# A Nanobody on 8-oxo-dGTP Diphosphatase from a Mycoplasmatota Bacterium

Target, 8-oxo-dGTP diphosphatase: MHLIYNKCVDFVSYMIYINLRQGAYMMPNNLFNEVHKYEVFDAYDIDENKLDIDIVRGQTHDEGLYHIVVEIITVNEKNQILVTKRHERKNYPLYWEITGGSILKGEDTLLGAKRELEEETGIHSDQFNLLYKTVEHDALFRGLLTTVSHPNITLQVDETIDYQWVDACDFIEFINQDDFIPTTRRRIQNAWHVIEPILFKNEPCW

Starting nanobody: QVQLVESGGGLVQVGGSLRLSCVVSGSVGSYYLLGWYRQAPGKRREMVADISDSGSPTYAGSVKGRFTISRDNAKKTSYLQMNNVKPEDTGVYYCRLDNIQPYWGQGTQVTVSS

Modelled complex:
């Protein structure tokens, strides 16, 4: 049992309690990110074998334990890619990204991808194709593709403040902007040789 | 607390070469990206190259094969070797460090003359 876990839980609850008692109801920007520190993930080894071990977000854990993170390239019927803008209260405030998140305890990759996409954007999809895998620090990243037709967007407004559909032909230039999440940009750029043919199999940019 | 200082900018002829350096000071931990971004007049600031803590580089398509990023972790320094420069490479070049947030240098001017 580690004091850091208790501090995170107690700190956020204590800050909310103090603010309510003093008549202040605004959550500081940095505390918004700490509210998610209680997520629990299944642990995996480097070979992607599921272990019977829990990882708690924000808690130190042994080397060789990984959790799964998905990133979803969502393509509509016009061959446009969905990007979303982070809330100003999150780290990397007002940055553009693609939908993603950590796979929770008890989920497989499909279930977690479906959940993340629906929560952030309101899009329902059951069809995800693997684009890339990579390992970064304690995370096993899985880049996924889903194609949707005539989607209706309902944003999770306390986390995501805007969206746009970027033409697939402009996407690689779009992610080069300095307000796109740089680690996601790197993964997409490194996998572009796999992603590009799929996006343009029937409609090249010229 | 964290400071990034660029050097090596200046005037370079088309087809020439230039090397930029960025020295990091302050406490940044062991796991951070070092990168170079550039801003041409009237355009948005955009990524040129970055390099992970393990030395894995990534490049914008417009510079791939011409520019090389490297880093020296003992010196907390990144380098951008710019070869076969073109007029569109003209701009202010910024060093950037990413860990849990971005940190920026003040920028150094690169001007490609014909």
């Amino acid at each position: 049992m580690h004091l850091i876990y208790n501090k995170c839980v107690d700190f956020v609850s204590y800050m909310i309690y103090i603010n309510l008692r003093q008549g202040a109801y605004m959550m500081p920007n940095n505390l918004f990110n700490e509210v998610h520190k209680y997520e629990v993930f299944d642990a995996y080894d480097i070979d992607e074998n599921k272990l019977d071990i829990d990882i708690v977000r924000g808690q130190t854990h042994d080397e060789g334990l990984y959790h799964i993170v998905v990133e979803i390239i969502t393509v509509n019927e016009k061959n446009q890619i969905l990007v979303t803008k982070r809330h100003e209260r999150k780290n990397y405030p007002l940055y553009w990204e693609i939908t993603g998140g950590s796979i929770l305890k008890g989920e497989d990759t499909l279930l977690g991808a479906k959940r993340e996409l629906e929560e952030e954007t309101g899009i329902h999809s059951d069809q995800f194709n693997l684009l890339y895998k990579t390992v970064e620090h304690d995370a096993l990243f899985r880049g996924l593709l889903t194609t949707v037709s005539h989607p209706n967007i309902t944003l999770q407004v306390d986390e995501t403040i805007d969206y746009q559909w970027v033409d697939a032909c402009d996407f690689i230039e779009f992610i080069n902007q300095d307000d796109f999440i740089p680690t996601t940009r790197r993964r997409i750029q490194n996998a572009w040789h796999v992603i590009e043919p799929i996006l343009f199999k029937n409609e090249p940019c010229w | 607390q964290v400071q990034l200082v660029e050097s090596g900018g200046g005037l370079v002829q088309v087809g020439g070469s230039l090397r930029l350096s960025c020295v990091v000071s302050g406490s940044v931990g062991s796991y951070y990206l070092l990168g170079w971004y550039r801003q041409a007049p009237g355009k948005r600031r955009e990524m040129v190259a970055d390099i992970s803590d393990s030395g894995s580089p990534t490049y914008a398509g417009s510079v791939k094969g011409r520019f090389t990023i490297s880093r020296d972790n003992a010196k907390k320094t990144s380098y951008l070797q710019m070869n076969n420069v073109k007029p569109e490479d003209t701009g202010v070049y910024y060093c950037r460090l990413d860990n849990i947030q971005p940190y920026w240098g003040q920028g150094t001017q690169v001007t490609v003359s014909s």

The structures and binding effects described here were all computed; none was measured.

## CDR2 and the target's Arg186

The first edit was aspartate 50 to serine, in CDR2 (residues are numbered sequentially along each chain). In the starting design, Asp50 packed against the target's Arg186 and formed a salt bridge with it. Against the target, the variant was predicted to perform far worse than the best design so far, which remained the starting design. The model no longer settled on a reliable placement of the binder. Serine is small and uncharged, so the likely reason is the loss of the negative charge that had paired with Arg186.

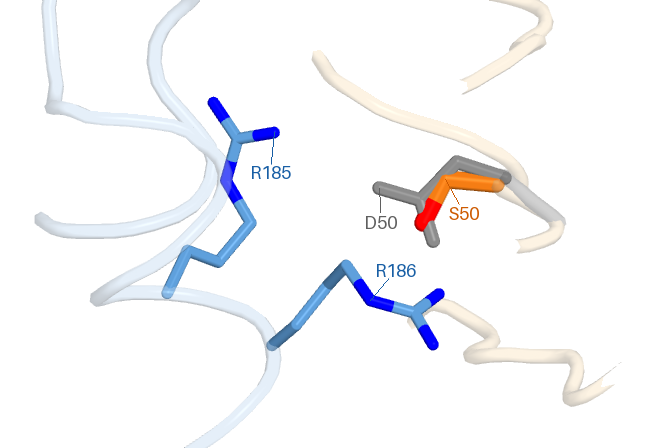
Aspartate 50 to serine, with the variant laid onto the earlier design's pose: old side chain gray, new one orange, and the target's Arg185 and Arg186 blue. The close-ups each come from a single predicted structure, whose polar contacts are dashed; only those that persist from model to model count as bonds in the text.

Next came serine 56 to tryptophan, also in CDR2. Ser56 hydrogen-bonded to Arg186 through its own backbone. My guess, going by the prediction, is that this edit weakens binding severely, and it was not kept. No dependable complex was modelled for Trp56. A large aromatic ring probably does not fit where a small serine had sat close to the target.

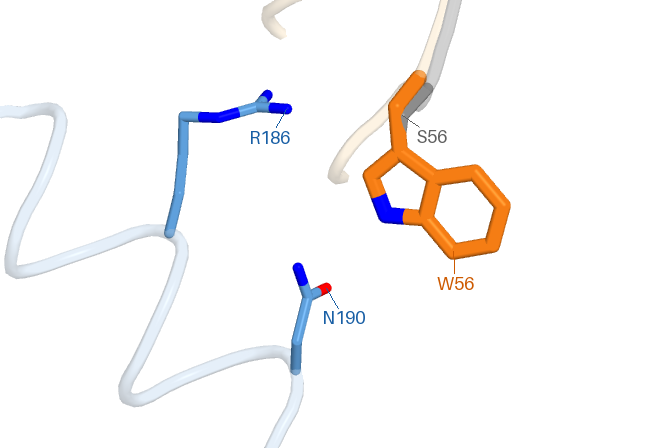
Serine 56 to tryptophan, shown with the target's Arg186 and Asn190.

## The CDR3 tip and the middle of CDR2

Asparagine 99 to glutamine moved the work to CDR3, where Asn99 made only marginal contact with the target's Tyr92. The binder is changed by one extra carbon in the side chain; what follows for binding, as modelled, is serious impairment. The edit was dropped. The prediction gave no trustworthy pose, and so slight a contact does not explain so large an effect.

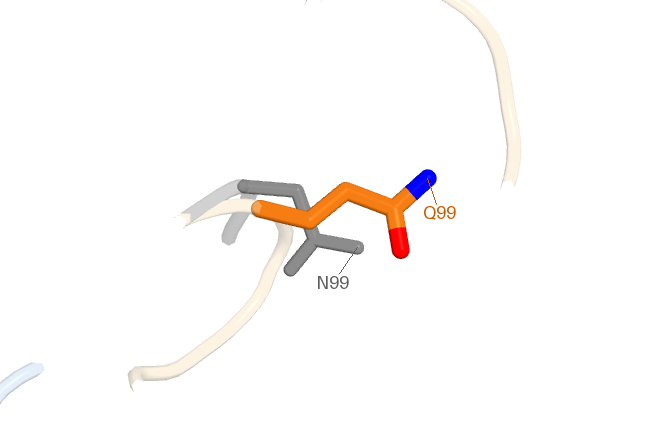
Asparagine 99 to glutamine, with the variant laid onto the earlier design's pose; no target residue is close enough to be drawn.

Aspartate 53 to tyrosine returned to CDR2. Asp53 lay at the edge of the interface, just reaching the target's His137. The edit was evaluated computationally for its effect on binding, and the call was strongly unfavorable, so Asp53 stayed. The variant had no well-defined predicted placement. The loss of a negative charge may matter here, though the faint contact with His137 is thin evidence.

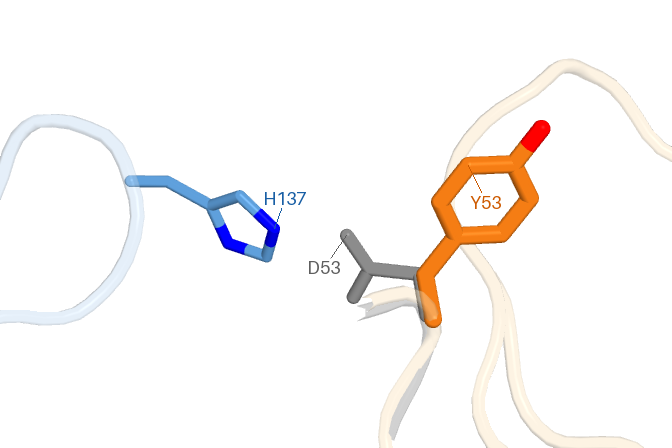
Aspartate 53 to tyrosine, with the variant laid onto the earlier design's pose, beside the target's His137.

Isoleucine 51 to leucine exchanged one greasy CDR2 side chain for another of the same size. Ile51 had only a glancing contact with Arg186. Seemingly, the variant's predicted affinity for the target is far lower than that of the best design so far, and isoleucine was retained. The modelled complex lost its definition, and the contacts do not say why so conservative an edit should cost so much.

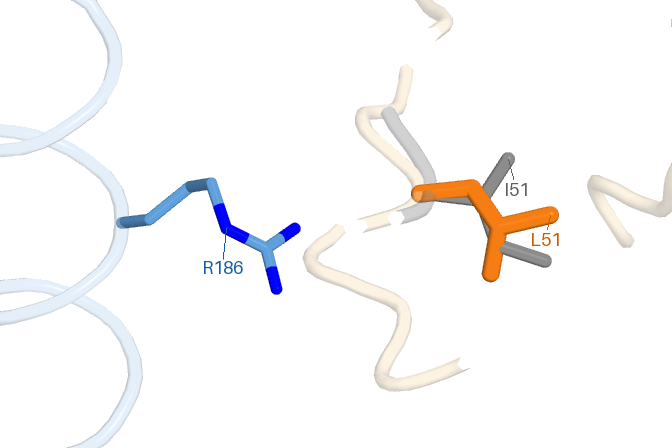
Isoleucine 51 to leucine, with the variant laid onto the earlier design's pose, near the target's Arg186.

## CDR3 between Asp178 and Tyr92

Arginine 96 to lysine kept the positive charge in CDR3. The side chain of Arg96 hydrogen-bonded to the backbone of the target's Asp178. Compared with the best design so far, the variant was predicted to have greatly reduced affinity, and Arg96 was kept. No convincing pose emerged for Lys96. Since the charge was preserved, positive charge alone seems not to be enough here; arginine's larger hydrogen-bonding group may be what counts.

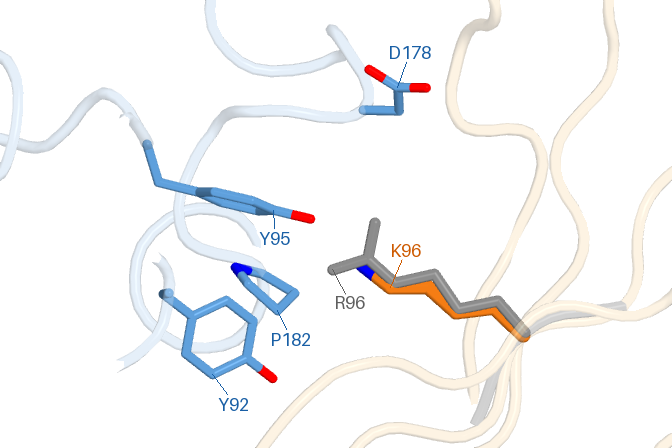
Arginine 96 to lysine, with the variant laid onto the earlier design's pose; the target's Tyr92, Tyr95, Asp178 and Pro182 are drawn.

Asparagine 99 to tyrosine revisited the position beside Tyr92, this time with a large aromatic side chain. Against the target, the variant was predicted to perform on par with the best design so far, so it was not adopted. Tyr99 grazed the target's Met15 as well as Tyr92. Such light contacts fit a neutral result. Because this bulky residue was tolerated, size alone cannot account for the poor prediction for glutamine.

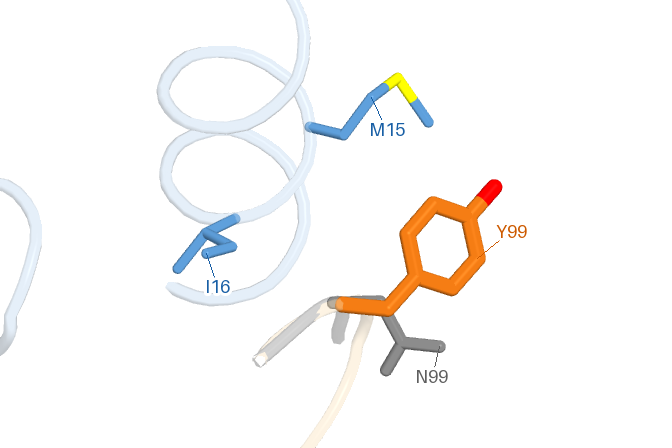
Asparagine 99 to tyrosine, with the old binder laid onto the new pose and the target's Met15 and Ile16 drawn.

## CDR2 from Ser52 to Ser57

Proline 57 to serine altered the far end of CDR2, where Pro57 lightly touched the target's Arg186 and Asn190. My guess, following the prediction, is that this edit strengthens binding. The gain was plain, and Ser57 was carried forward. Ser57 itself still only brushed Arg186, but the neighboring Ser56 gained a second hydrogen bond to Arg186, and Arg96 now packed against the target's Tyr95. Replacing the rigid proline may have let the loop settle better.

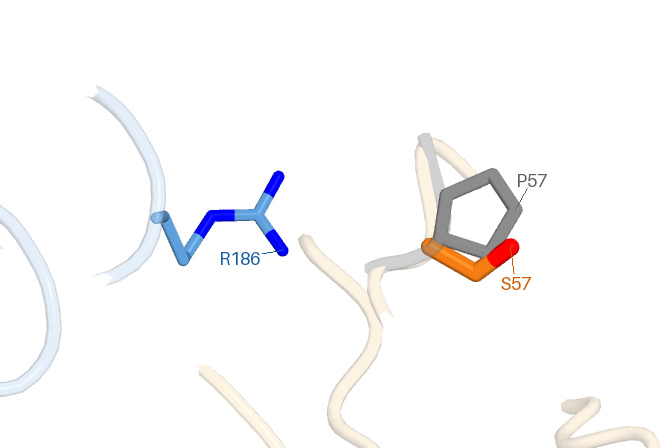
Proline 57 to serine, close to the target's Arg186.

On this new background, serine 52 to aspartate added a negative charge to CDR2. Ser52 had a slight contact with Arg186. The binder is changed by that one charge, and what follows for binding, according to the model, is heavy impairment; the edit was rejected. The predicted complex was no longer well defined. A negative charge near an arginine might be expected to help, so the contacts do not explain this. Crowding with the binder's own Asp50 and Asp53 is one possibility.

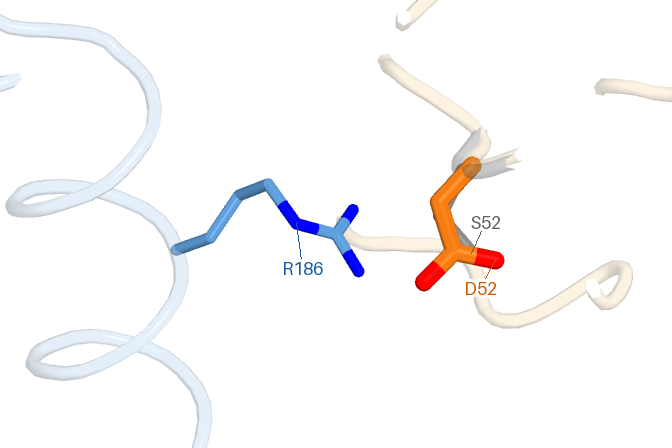
Serine 52 to aspartate, with the variant laid onto the earlier design's pose, near the target's Arg186.

Aspartate 53 to asparagine tested the position near His137 again, keeping the size but removing the charge. The edit was evaluated in the same computed way, and the call was again strongly unfavorable, leaving Asp53 in place. The model could not place the variant with any certainty. Tyrosine and asparagine have little in common except that neither carries aspartate's charge, which makes that charge the likelier requirement.

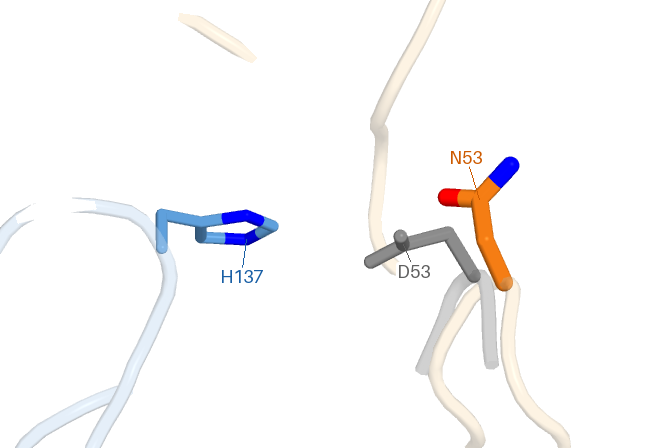
Aspartate 53 to asparagine, with the variant laid onto the earlier design's pose, beside the target's His137.

## The outer edge of CDR3

Isoleucine 100 to glutamate put a charged side chain where a greasy one had lightly touched the target's Asn91 and Tyr92. Seemingly, the variant's predicted affinity for the target is far higher than that of the best design so far. Glu100 joined Ser57 in the design carried forward. Its contacts were the same two slight ones, so they do not explain the size of the gain. Perhaps a charged residue simply suits this sparsely packed, polar edge better than a hydrophobic one.

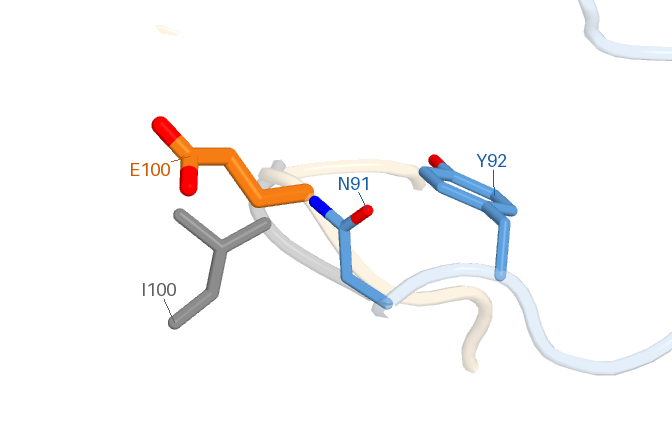
Isoleucine 100 to glutamate, with the target's Asn91 and Tyr92.

## CDR1 over Arg186, and CDR3 over Tyr92

Leucine 33 to lysine changed CDR1, where Leu33 packed against the target's Pro182 and Arg186. Compared with the best design so far, the variant was predicted to have much reduced affinity, and leucine stayed. No reliable arrangement was modelled. Lysine brings a positive charge up to Arg186, so repulsion is the likely cause.

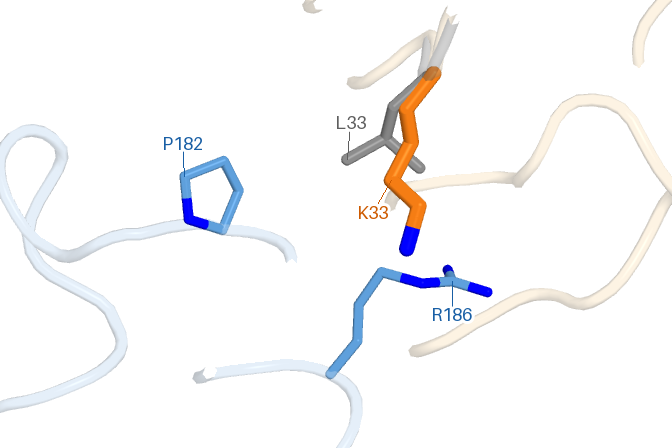
Leucine 33 to lysine, with the variant laid onto the earlier design's pose, near the target's Pro182 and Arg186.

Glutamine 101 to lysine addressed a CDR3 residue that scarcely met Tyr92. Against the target, the variant was predicted to perform about as well as the best design so far, and it was not taken up. Lys101 met Tyr92 just as lightly, which suggests that this position has little influence.

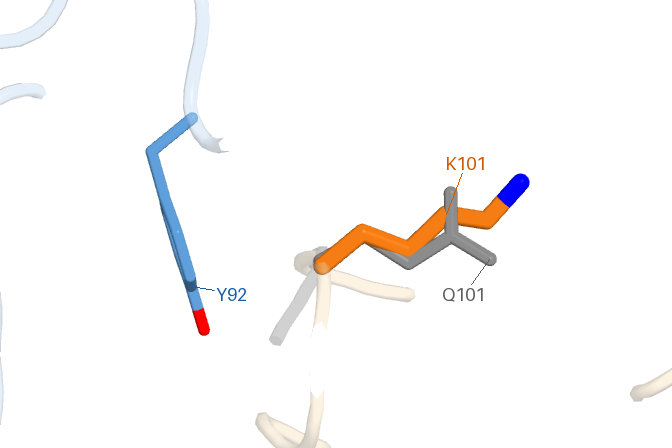
Glutamine 101 to lysine, beside the target's Tyr92.

Leucine 33 to aspartate placed the opposite charge at the CDR1 position. My guess, based on the prediction, is that this edit leaves binding about unchanged, so Leu33 remained. Asp33 formed a salt bridge with Arg186, and Thr58 packed against the target's Gln189. In exchange, Asp50 lost its packing on Arg186, and Ser56 lost both of its hydrogen bonds there. The new charge pair probably only made up for what was lost.

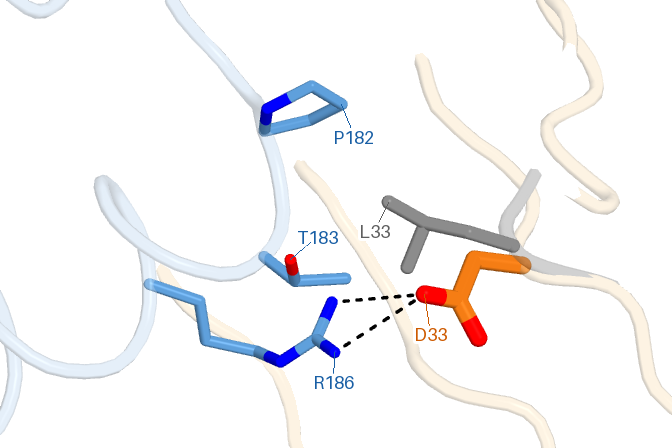
Leucine 33 to aspartate, with the target's Pro182, Thr183 and Arg186.

Proline 102 to aspartate replaced a CDR3 residue that packed against Tyr92. The binder is changed by the swap of a compact, nonpolar side chain for a charged one; what follows for binding, in the prediction, is marked impairment. Pro102 was kept. Asp102 hydrogen-bonded to Tyr95, but the whole pose shifted. Arg45 lost its backbone hydrogen bond with Asp178, and Arg96 no longer packed on Tyr95. One new polar contact probably could not repay those losses.

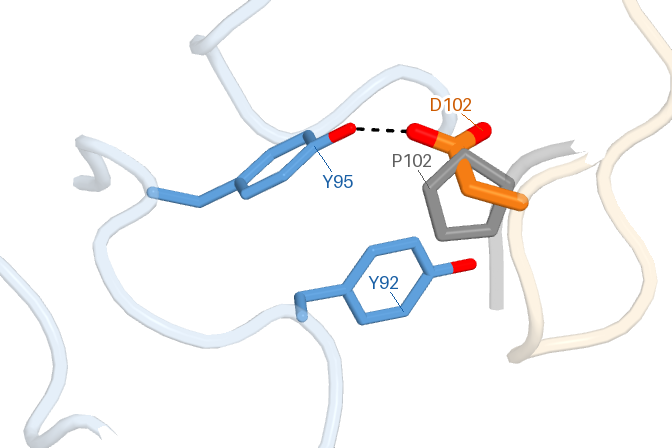
Proline 102 to aspartate, with the target's Tyr92 and Tyr95.

Serine 56 to glutamine returned to the CDR2 residue that by now held Arg186 through both backbone and side chain. The edit was evaluated for its predicted effect on binding, and the call was neutral, so serine stayed. Gln56 kept the backbone hydrogen bond but lost the side-chain one. The backbone contact may be the more important of the two, and a medium-sized polar residue appears acceptable where tryptophan was not.

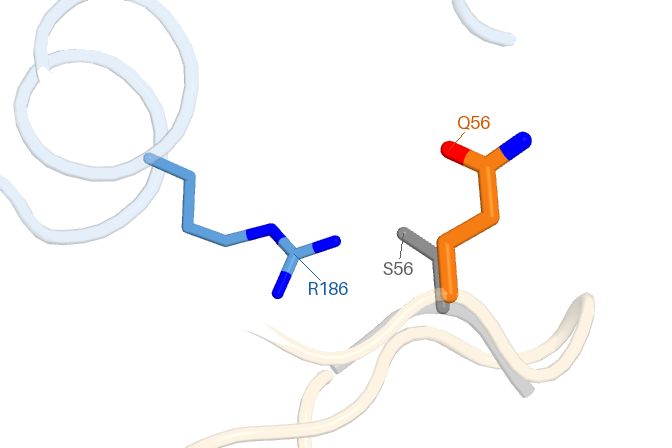
Serine 56 to glutamine, at the target's Arg186.

## The finished interface

The best design overall carries two edits, proline 57 to serine and isoleucine 100 to glutamate, and is predicted to bind far better than the starting nanobody.

Final nanobody: QVQLVESGGGLVQVGGSLRLSCVVSGSVGSYYLLGWYRQAPGKRREMVADISDSGSSTYAGSVKGRFTISRDNAKKTSYLQMNNVKPEDTGVYYCRLDNEQPYWGQGTQVTVSS

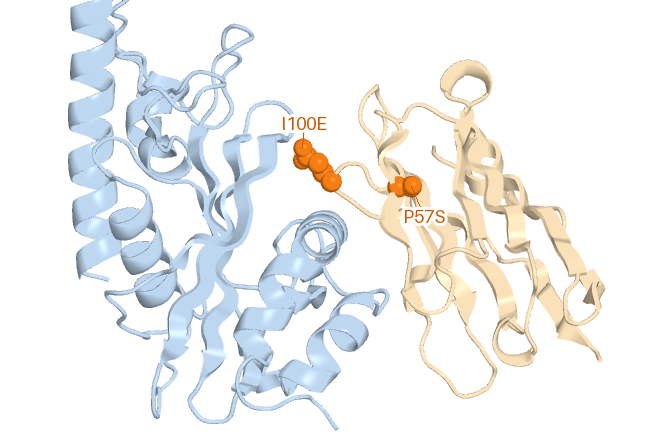
The whole final complex, with the target pale blue, the binder pale orange, and the side chains that differ from the start shown as orange spheres.

## What this target wants from a binder

The predictions favor a binder built around the target's Arg186. Position 50 needs a negative charge to pair with it. Position 56 should stay small or medium-sized and polar, with its backbone hydrogen bond intact, and never a bulky aromatic. Position 33 accepts leucine or aspartate, but not a positive charge. Position 57 is better as serine than as proline.

Around that core, aspartate at 53 and serine at 52 are best left alone, as is isoleucine at 51, although the contacts explain these preferences poorly. In CDR3, arginine at 96 reaches Asp178 and Tyr95, and lysine is no substitute. Proline at 102 belongs against Tyr92. Glutamate at 100 is strongly favored over isoleucine, for reasons that remain uncertain. Position 101 is permissive, while 99 accepts asparagine or tyrosine but not glutamine.

Framework residues Tyr37, Arg44, Arg45 and Met47 also hold the target, along the stretch from Asn176 to Arg185. They were never varied, so their importance is inferred from contacts alone.